Side-chain substitutions in a minibinder against the protease Prp

The target is the ribosomal processing cysteine protease Prp from an unclassified member of the Bacillota.

Target sequence: MITLRVWRDAGANVVRYRLNGHSPSGEAGNNVVCAAVSALAIATANGLEAVVGATVTAKSGPGCLDCEVVWPTRADAGADASSEGIRLRAQAVLDTMLLGMQSISQEHPHDLKVIDEWNAGK

Starting binder sequence: SSEERRAIKEGFAVYFLGYRDQIESGELKDKRARELVLNAMVAIYRRFVRLFGDDSEDAEEVRAYLAEAEELVRRS

Co-folded model of the target and the binder:
Amino acid sequence: MITLRVWRDAGANVVRYRLNGHSPSGEAGNNVVCAAVSALAIATANGLEAVVGATVTAKSGPGCLDCEVVWPTRADAGADASSEGIRLRAQAVLDTMLLGMQSISQEHPHDLKVIDEWNAGK
Amino acid sequence: SSEERRAIKEGFAVYFLGYRDQIESGELKDKRARELVLNAMVAIYRRFVRLFGDDSEDAEEVRAYLAEAEELVRRS
């Protein structure tokens, strides 16, 4: 079972995702789903930095990929028009990842579970 | 809404570019895994069309990326 967990801020923007149960070195029971999920997660992290220009903290290890986007604060608002464009594009990339993962989960519900933390605990 | 449409098209482009890179580098070799990612991109396109229609330049770009992704899977 691979678990994708996402966290959102107060504005419902995805700000972090974590993939658990994924292992580049391990043999999970379903390597096909693991490979597809890894491809989407890696493309997202790389694209946020290289294409969008967002500041990203990404950590990977055995069975885990954790990616967090660092949004500019209001204290940084002096360059704000550029920062807002980055935020919008980064949000679109992250939402696109979530849609792709949900599609895989629908086809393989026993292999991938998506947990969305926005108001889920309320 | 045209800002949202453009941003989602750009997000799709990020996905396509990353996908192509992983196929060309050999990091994503399994054809069934490639097809799963392709199906996810199709689902994203279908959501795009439902929200924004299929008659914009942005929709044409998303379709073009999807067609290229399909060709990459066919060649592998």

Every structure and binding outcome here is a computed prediction, and none has been measured in an experiment.

The first mutant is L36G, and with it the binder is predicted to hold the target more loosely. Leu36, on the binder's second helix, rests against the target's Val32, Val33, Ala36 and His108. Glycine has no side chain to cover this largely nonpolar patch, and the mutant cannot be placed on the target with confidence. Lost packing and a more flexible helix could both contribute. The starting design remains the running best.

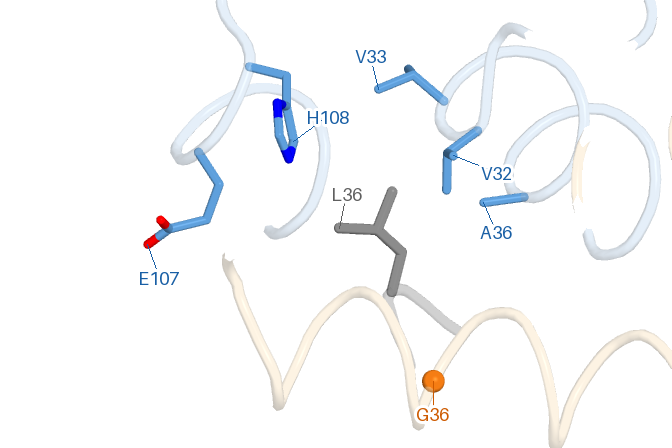
L36G beside target Val32, Val33, Ala36 and His108, with the old side chain in gray, the new residue in orange and the target's residues in blue. Here and below, any dashes link polar atoms that lie close in one sampled model; the text counts only contacts that most of the models share.

If E10L+I44L were made, binding would probably be about the same. On the binder's first helix, Leu10 lies against target Arg89 as Glu10 does. On the second, Leu44 keeps the contacts of Ile44 with target Thr96 and Leu99 but loses Gly100. Both positions seem to accept leucine, although opposing effects could be cancelling out. Neither substitution is kept.

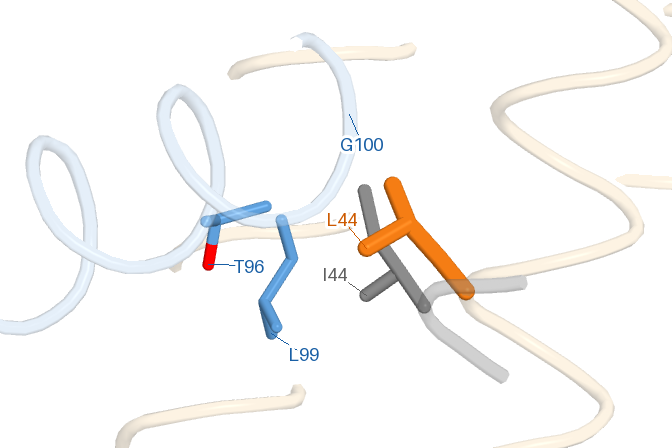
I44L with target Thr96, Leu99 and Gly100.

The model suggests that Y15L+Q22M leaves affinity far higher than before. Both positions are on the binder's first helix. Tyr15 touches target Leu40, Thr96 and Met97 and hydrogen bonds to the Met97 backbone, whereas the smaller Leu15 rests on Thr96. Met22 gives up the hydrogen bond from Gln22 to the backbone of target Ala39, but stays against that residue and also reaches Ile42. Well-fitted nonpolar side chains may be worth more here than hydrogen bonds, whose partners must first shed water. The credit cannot be divided between the substitutions, and both enter the running best.

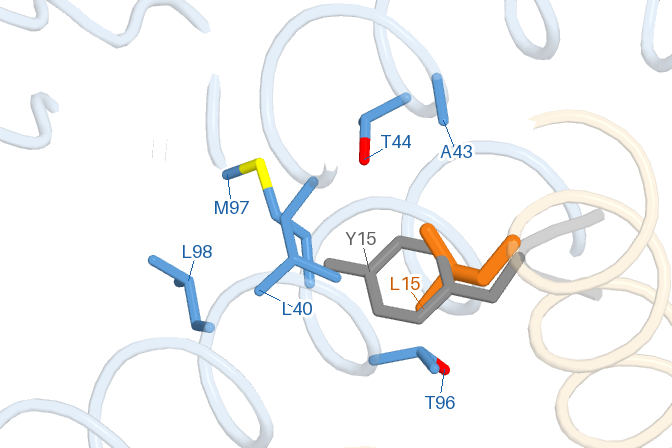
Y15L among target Leu40, Ala43, Thr44, Thr96 and Met97.

The D30T+A33L mutant is predicted to engage the target far less strongly than the running best does. Binder Asp30, in the loop between the helices, only grazes target Val32, while Ala33 on the second helix sits against target Val32 and Ala35. No reliable bound arrangement emerges for the mutant. Leucine may be too large for the space that alanine occupies, but the loop substitution could also matter. Both are dropped.

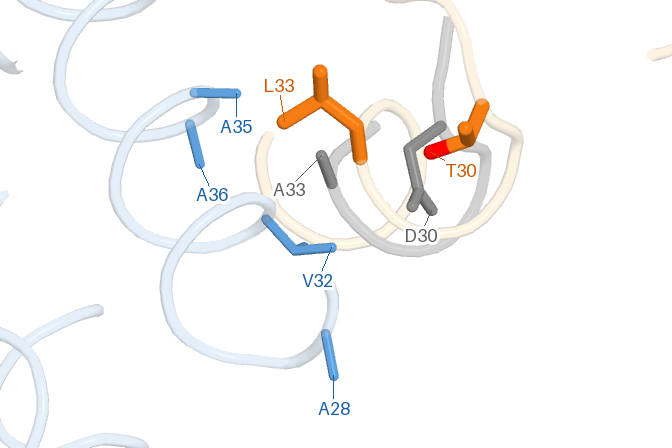
D30T+A33L near target Ala28, Val32, Ala35 and Ala36.

In the I44T mutant, predicted recognition of the target is poorer. Binder Ile44 covers target Thr96, Leu99 and Gly100, which Thr44 hardly reaches. Threonine branches like isoleucine, but it is shorter and carries a hydroxyl. Together with the apparent tolerance of leucine, this suggests that the site needs nonpolar bulk more than one exact shape. Ile44 stays.

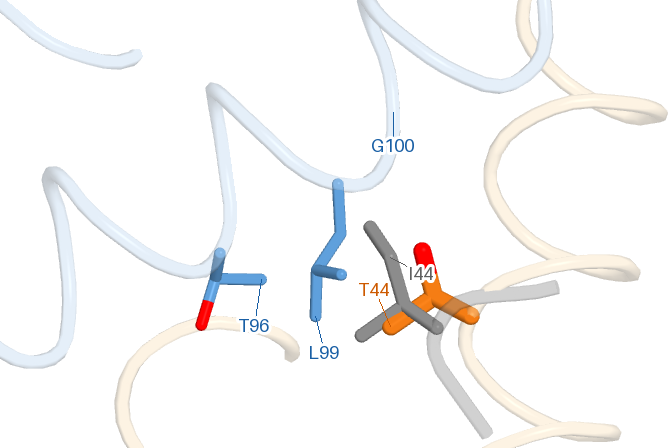
I44T facing target Thr96, Leu99 and Gly100.

For A7L, the computed consequence for complex formation is a gain. Ala7, early in the binder's first helix, makes only a glancing contact with target Ala92. Leu7 extends to target Leu88, and further along the helix binder Leu15 picks up target Leu40. The longer side chain probably bridges a gap and buries nonpolar surface that a methyl group leaves exposed. A7L joins the running best.

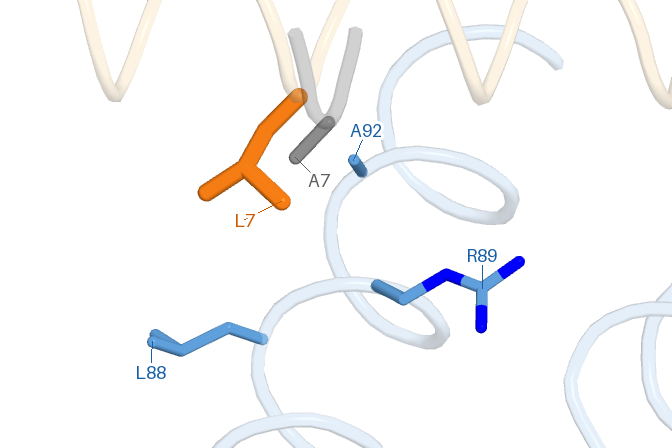
A7L with target Leu88, Arg89 and Ala92.

Once R32E is introduced, the binder is expected to bind more loosely. Arg32, near the start of the binder's second helix, leans on target Val32, and so does Glu32, so the contacts do not explain the result. Reversing the charge may alter longer-range electrostatics, but that is conjecture. Arg32 is retained.

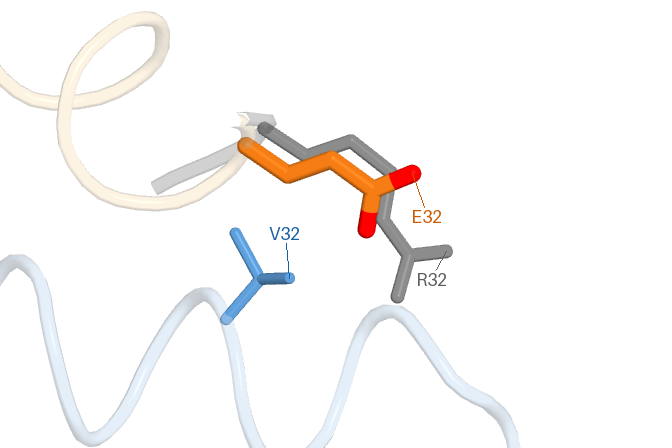
R32E next to target Val32.

If L15M+A33N were made, binding would probably be severely compromised. In the running best, binder Leu15 meets target Leu40 and Thr96, and binder Ala33 meets target Ala35. The mutant's placement is too uncertain to assign new contacts. Asparagine brings a larger, polar group to a close approach, and methionine changes the shape at position 15, so either could be responsible. Neither is carried forward.

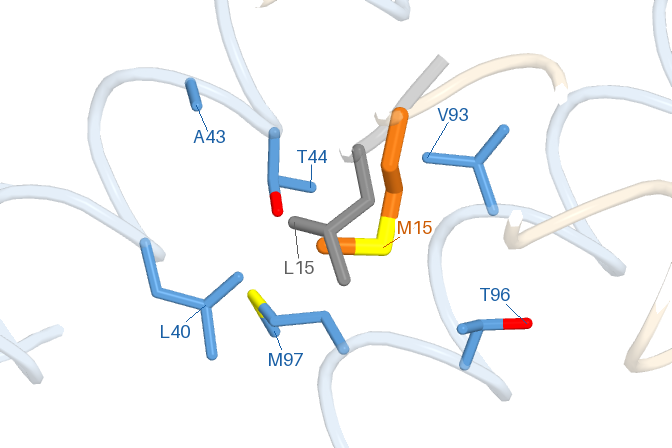
L15M among target Leu40, Thr44, Val93, Thr96 and Met97.

The model suggests that I44A+R47E leaves affinity much lower than before. On the binder's second helix, Ala44 keeps target Leu99 but loses Thr96 and Gly100, while Glu47 touches Leu99 as Arg47 does. The first helix's contacts also change: binder Phe12 gains target Thr96, and binder Leu15 trades target Leu40 for Thr44. Lost bulk at position 44 would agree with the I44T result, though the charge reversal at 47 may share the blame. The running best is unchanged.

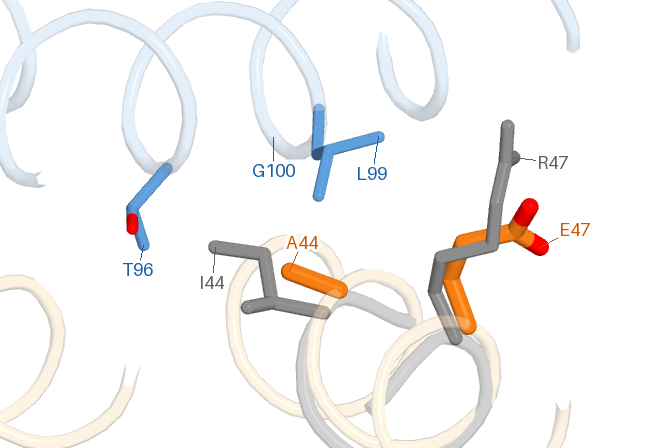
I44A+R47E with target Thr96, Leu99 and Gly100.

The A33G mutant is predicted to engage the target much less strongly than the running best does. It removes the methyl group that binder Ala33 sets against target Ala35, and no dependable complex results. Here position 33 changes alone, so the loss can be assigned to it. Alanine plausibly supplies both a snug fit and helix stability, a combination that glycine, leucine and asparagine may each fail to match. Ala33 stays.

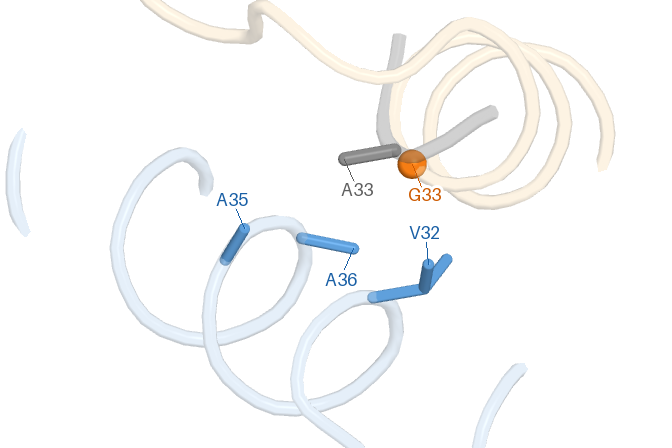
A33G beside target Val32, Ala35 and Ala36.

In the G11A mutant, predicted recognition of the target is far better. Gly11, on the binder's first helix, lies near target Ala92, Val93 and Thr96 with little contact. Ala11 settles against Ala92 and Val93, although binder Leu36 loses target Val32 elsewhere. The added methyl group probably fills a small hollow while steadying the helix. G11A becomes part of the running best.

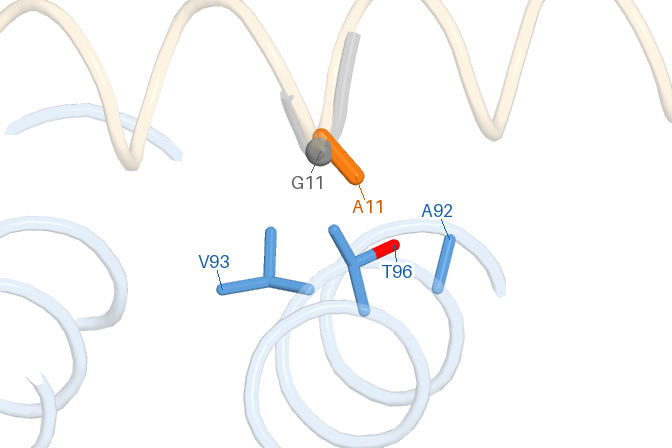
G11A facing target Ala92, Val93 and Thr96.

For L15F+M22L, the computed effect on complex formation is a large loss. Binder Leu15 now rests on target Thr44 and Thr96, whereas Phe15 meets Leu40 and Ala43. Leu22 keeps target Ala39 but lacks methionine's contact with Ile42, and binder Ala33 loses target Ala36. An aromatic ring may fit poorly at 15, or leucine may be too short at 22, and this mutant cannot separate the two. Both substitutions are set aside.

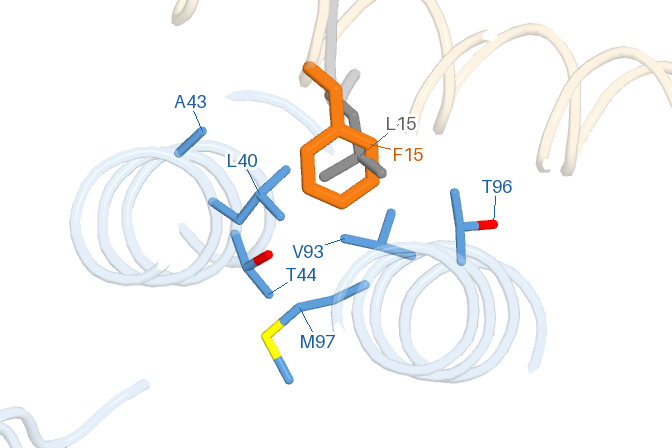
L15F among target Leu40, Ala43, Thr44 and Thr96.

With N39R in place, the binder is expected to bind about as before. Asn39, on the binder's second helix, just brushes target Ser103, while Arg39 forms a salt bridge with target Glu107. The attraction may be offset by the cost of drawing charges out of water and restraining a long side chain, so a new interaction need not bring a net gain. N39R is not kept.

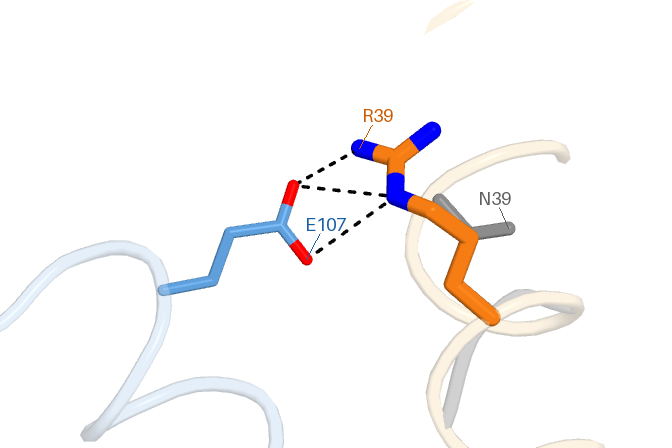
N39R with target Glu107.

If R47F were made, binding would probably be greatly weakened. Binder Arg47 and its replacement Phe47 both lie against target Leu99, so the contacts offer no explanation. Arginine's flexible stem and positive tip may suit this spot in a way that a rigid ring does not, even with a nonpolar neighbor. The running best keeps Arg47.

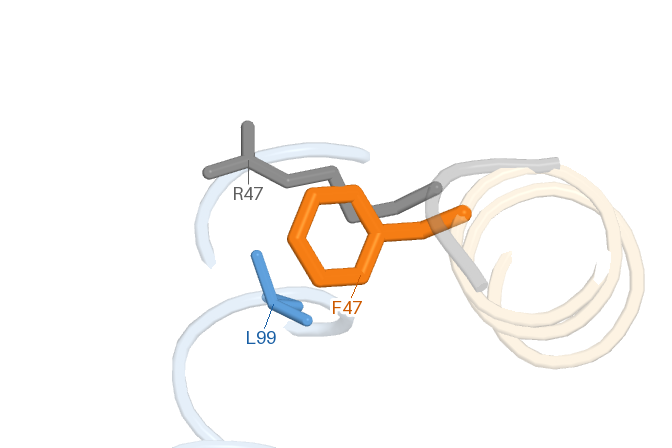
R47F next to target Leu99.

The model suggests that G18Q leaves affinity roughly where it was. Gly18, on the binder's first helix, scarcely meets target Ala43, whereas Gln18 lies along Ala43, Asn46 and Gly47. Meanwhile binder Leu36 regains target Val32 and loses Ile104. There appears to be room for a side chain here, but partly burying a polar amide may cost as much as the packing returns. Gly18 remains.

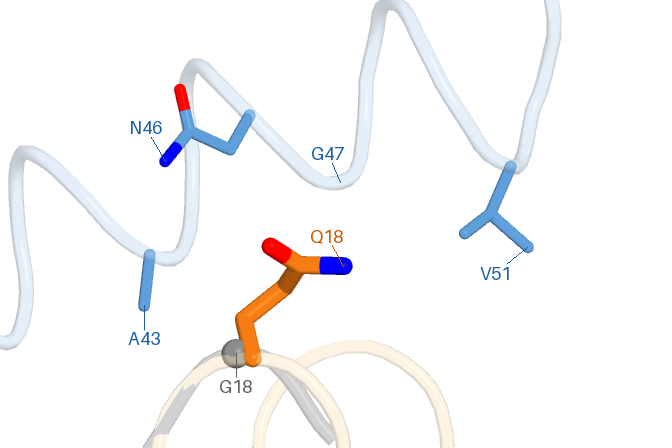
G18Q with target Ala43, Asn46, Gly47 and Val51.

The M22Y mutant is predicted to engage the target far more weakly than the running best does. Binder Tyr22 touches target Ala39 and Ile42 just as Met22 does, so the contacts alone do not account for the drop. A flexible chain can perhaps follow the surface of this target helix more closely than a broad, stiff ring. Met22 is retained.

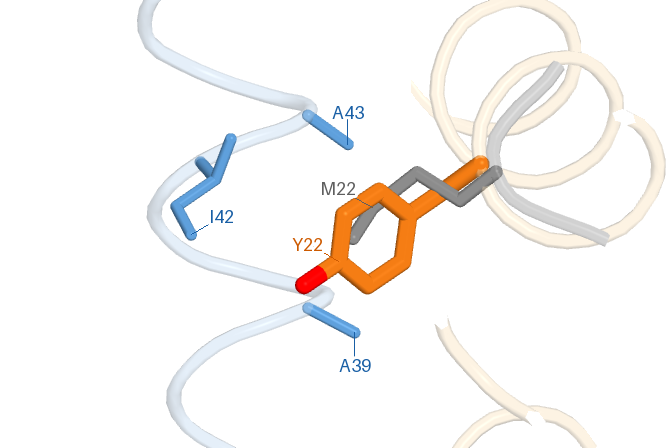
M22Y beside target Ala39, Ile42 and Ala43.

In the Y19G mutant, modelled recognition of the target is much poorer. Position 19, on the binder's first helix, has only marginal contact with target Ala43 as either tyrosine or glycine. The changes appear elsewhere: binder Met22 loses target Ile42 and binder Ala33 loses target Ala35 and Ala36, while binder Leu36 regains target Val32. Tyr19 may support the fold that positions these residues, or glycine may simply loosen the helix. Tyr19 stays.

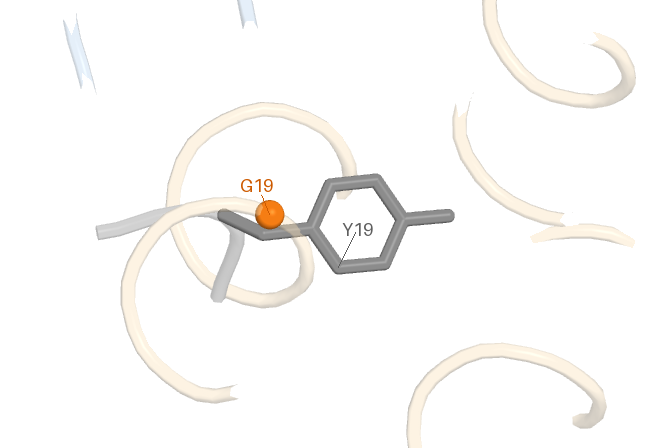
Y19G, with no target residue near enough to be drawn.

For M22R, the computed consequence for complex formation is little or no difference. Binder Arg22 preserves methionine's contacts with target Ala39 and Ile42. Its long hydrocarbon stem can probably stand in for methionine while the charged end stays in water. Set beside M22Y, this suggests that reach and flexibility matter more here than overall hydrophobicity. The running best keeps Met22.

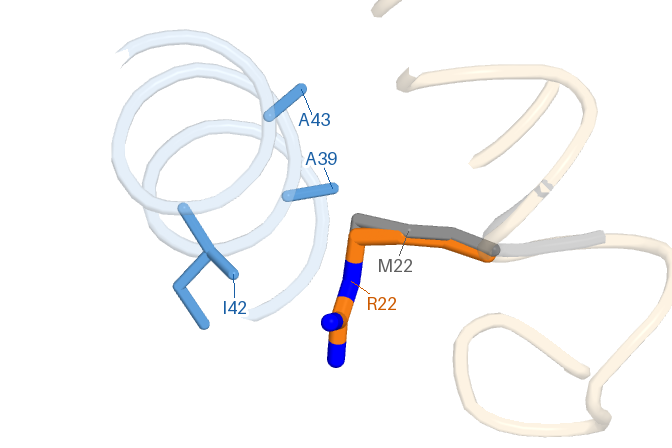
M22R beside target Ala39, Ile42 and Ala43.

Once L7P is introduced, the binder is predicted to bind far more loosely. Binder Leu7 lies against target Leu88 and Arg89, while Pro7 only skims Ala92. Binder Glu10 gains a salt bridge with target Arg89 and binder Ala11 gains target Thr96, but binder Ala33 loses target Ala36. Like alanine, proline lacks leucine's reach, and it may also distort the helix because its backbone nitrogen cannot donate a hydrogen bond. Leu7 is kept.

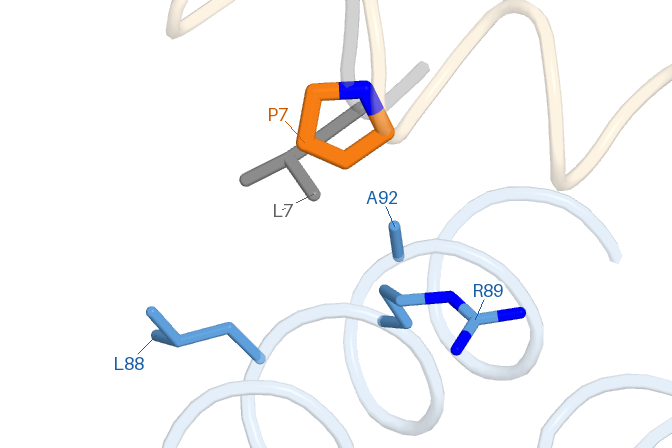
L7P with target Leu88, Arg89 and Ala92.

The best design overall carries A7L+G11A+Y15L+Q22M. It is predicted to bind far better than the starting design, and its interface is modelled with confidence.

Final binder sequence: SSEERRLIKEAFAVLFLGYRDMIESGELKDKRARELVLNAMVAIYRRFVRLFGDDSEDAEEVRAYLAEAEELVRRS

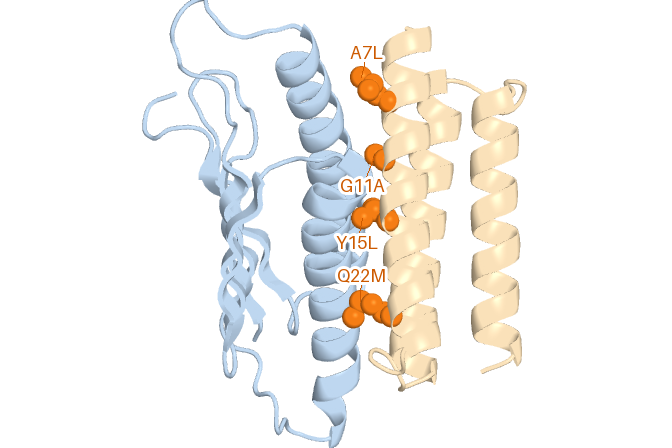
The whole final complex, with the target in pale blue, the binder in pale orange and the side chains of A7L+G11A+Y15L+Q22M as orange spheres.

Against this target, the predictions favor a mostly nonpolar face on two helices, with each side chain sized to its site. On the binder's first helix, they favor leucine at 7 to reach target Leu88 and Arg89, and alanine at 11 to fit against Ala92 and Val93. Position 22 suits a long, flexible side chain, methionine or arginine, across target Ala39 and Ile42. Leucine at 15, on target Thr44 and Thr96, belongs to the best combination, though that position is never changed alone.

On the binder's second helix, the predictions favor alanine at 33 against target Ala35 and Ala36, leucine at 36 against Val33, Ala36, Ile104 and His108, and isoleucine or perhaps leucine at 44 over Thr96 and Leu99. Arginine is preferred to the alternatives tried at 32 and 47, beside target Val32 and Leu99 respectively. Binder Val14, Leu28, Val37 and Ala40 complete the modelled interface but are untested.

The predictions argue against glycine at binder positions 19, 33 and 36, proline at 7, tyrosine at 22, glutamate at 32, phenylalanine at 47 and a shorter side chain at 44. An added salt bridge at 39 or a glutamine at 18 brings no clear benefit. The predicted gains come from nonpolar side chains that are at home in a helix and appear to match the space the target offers.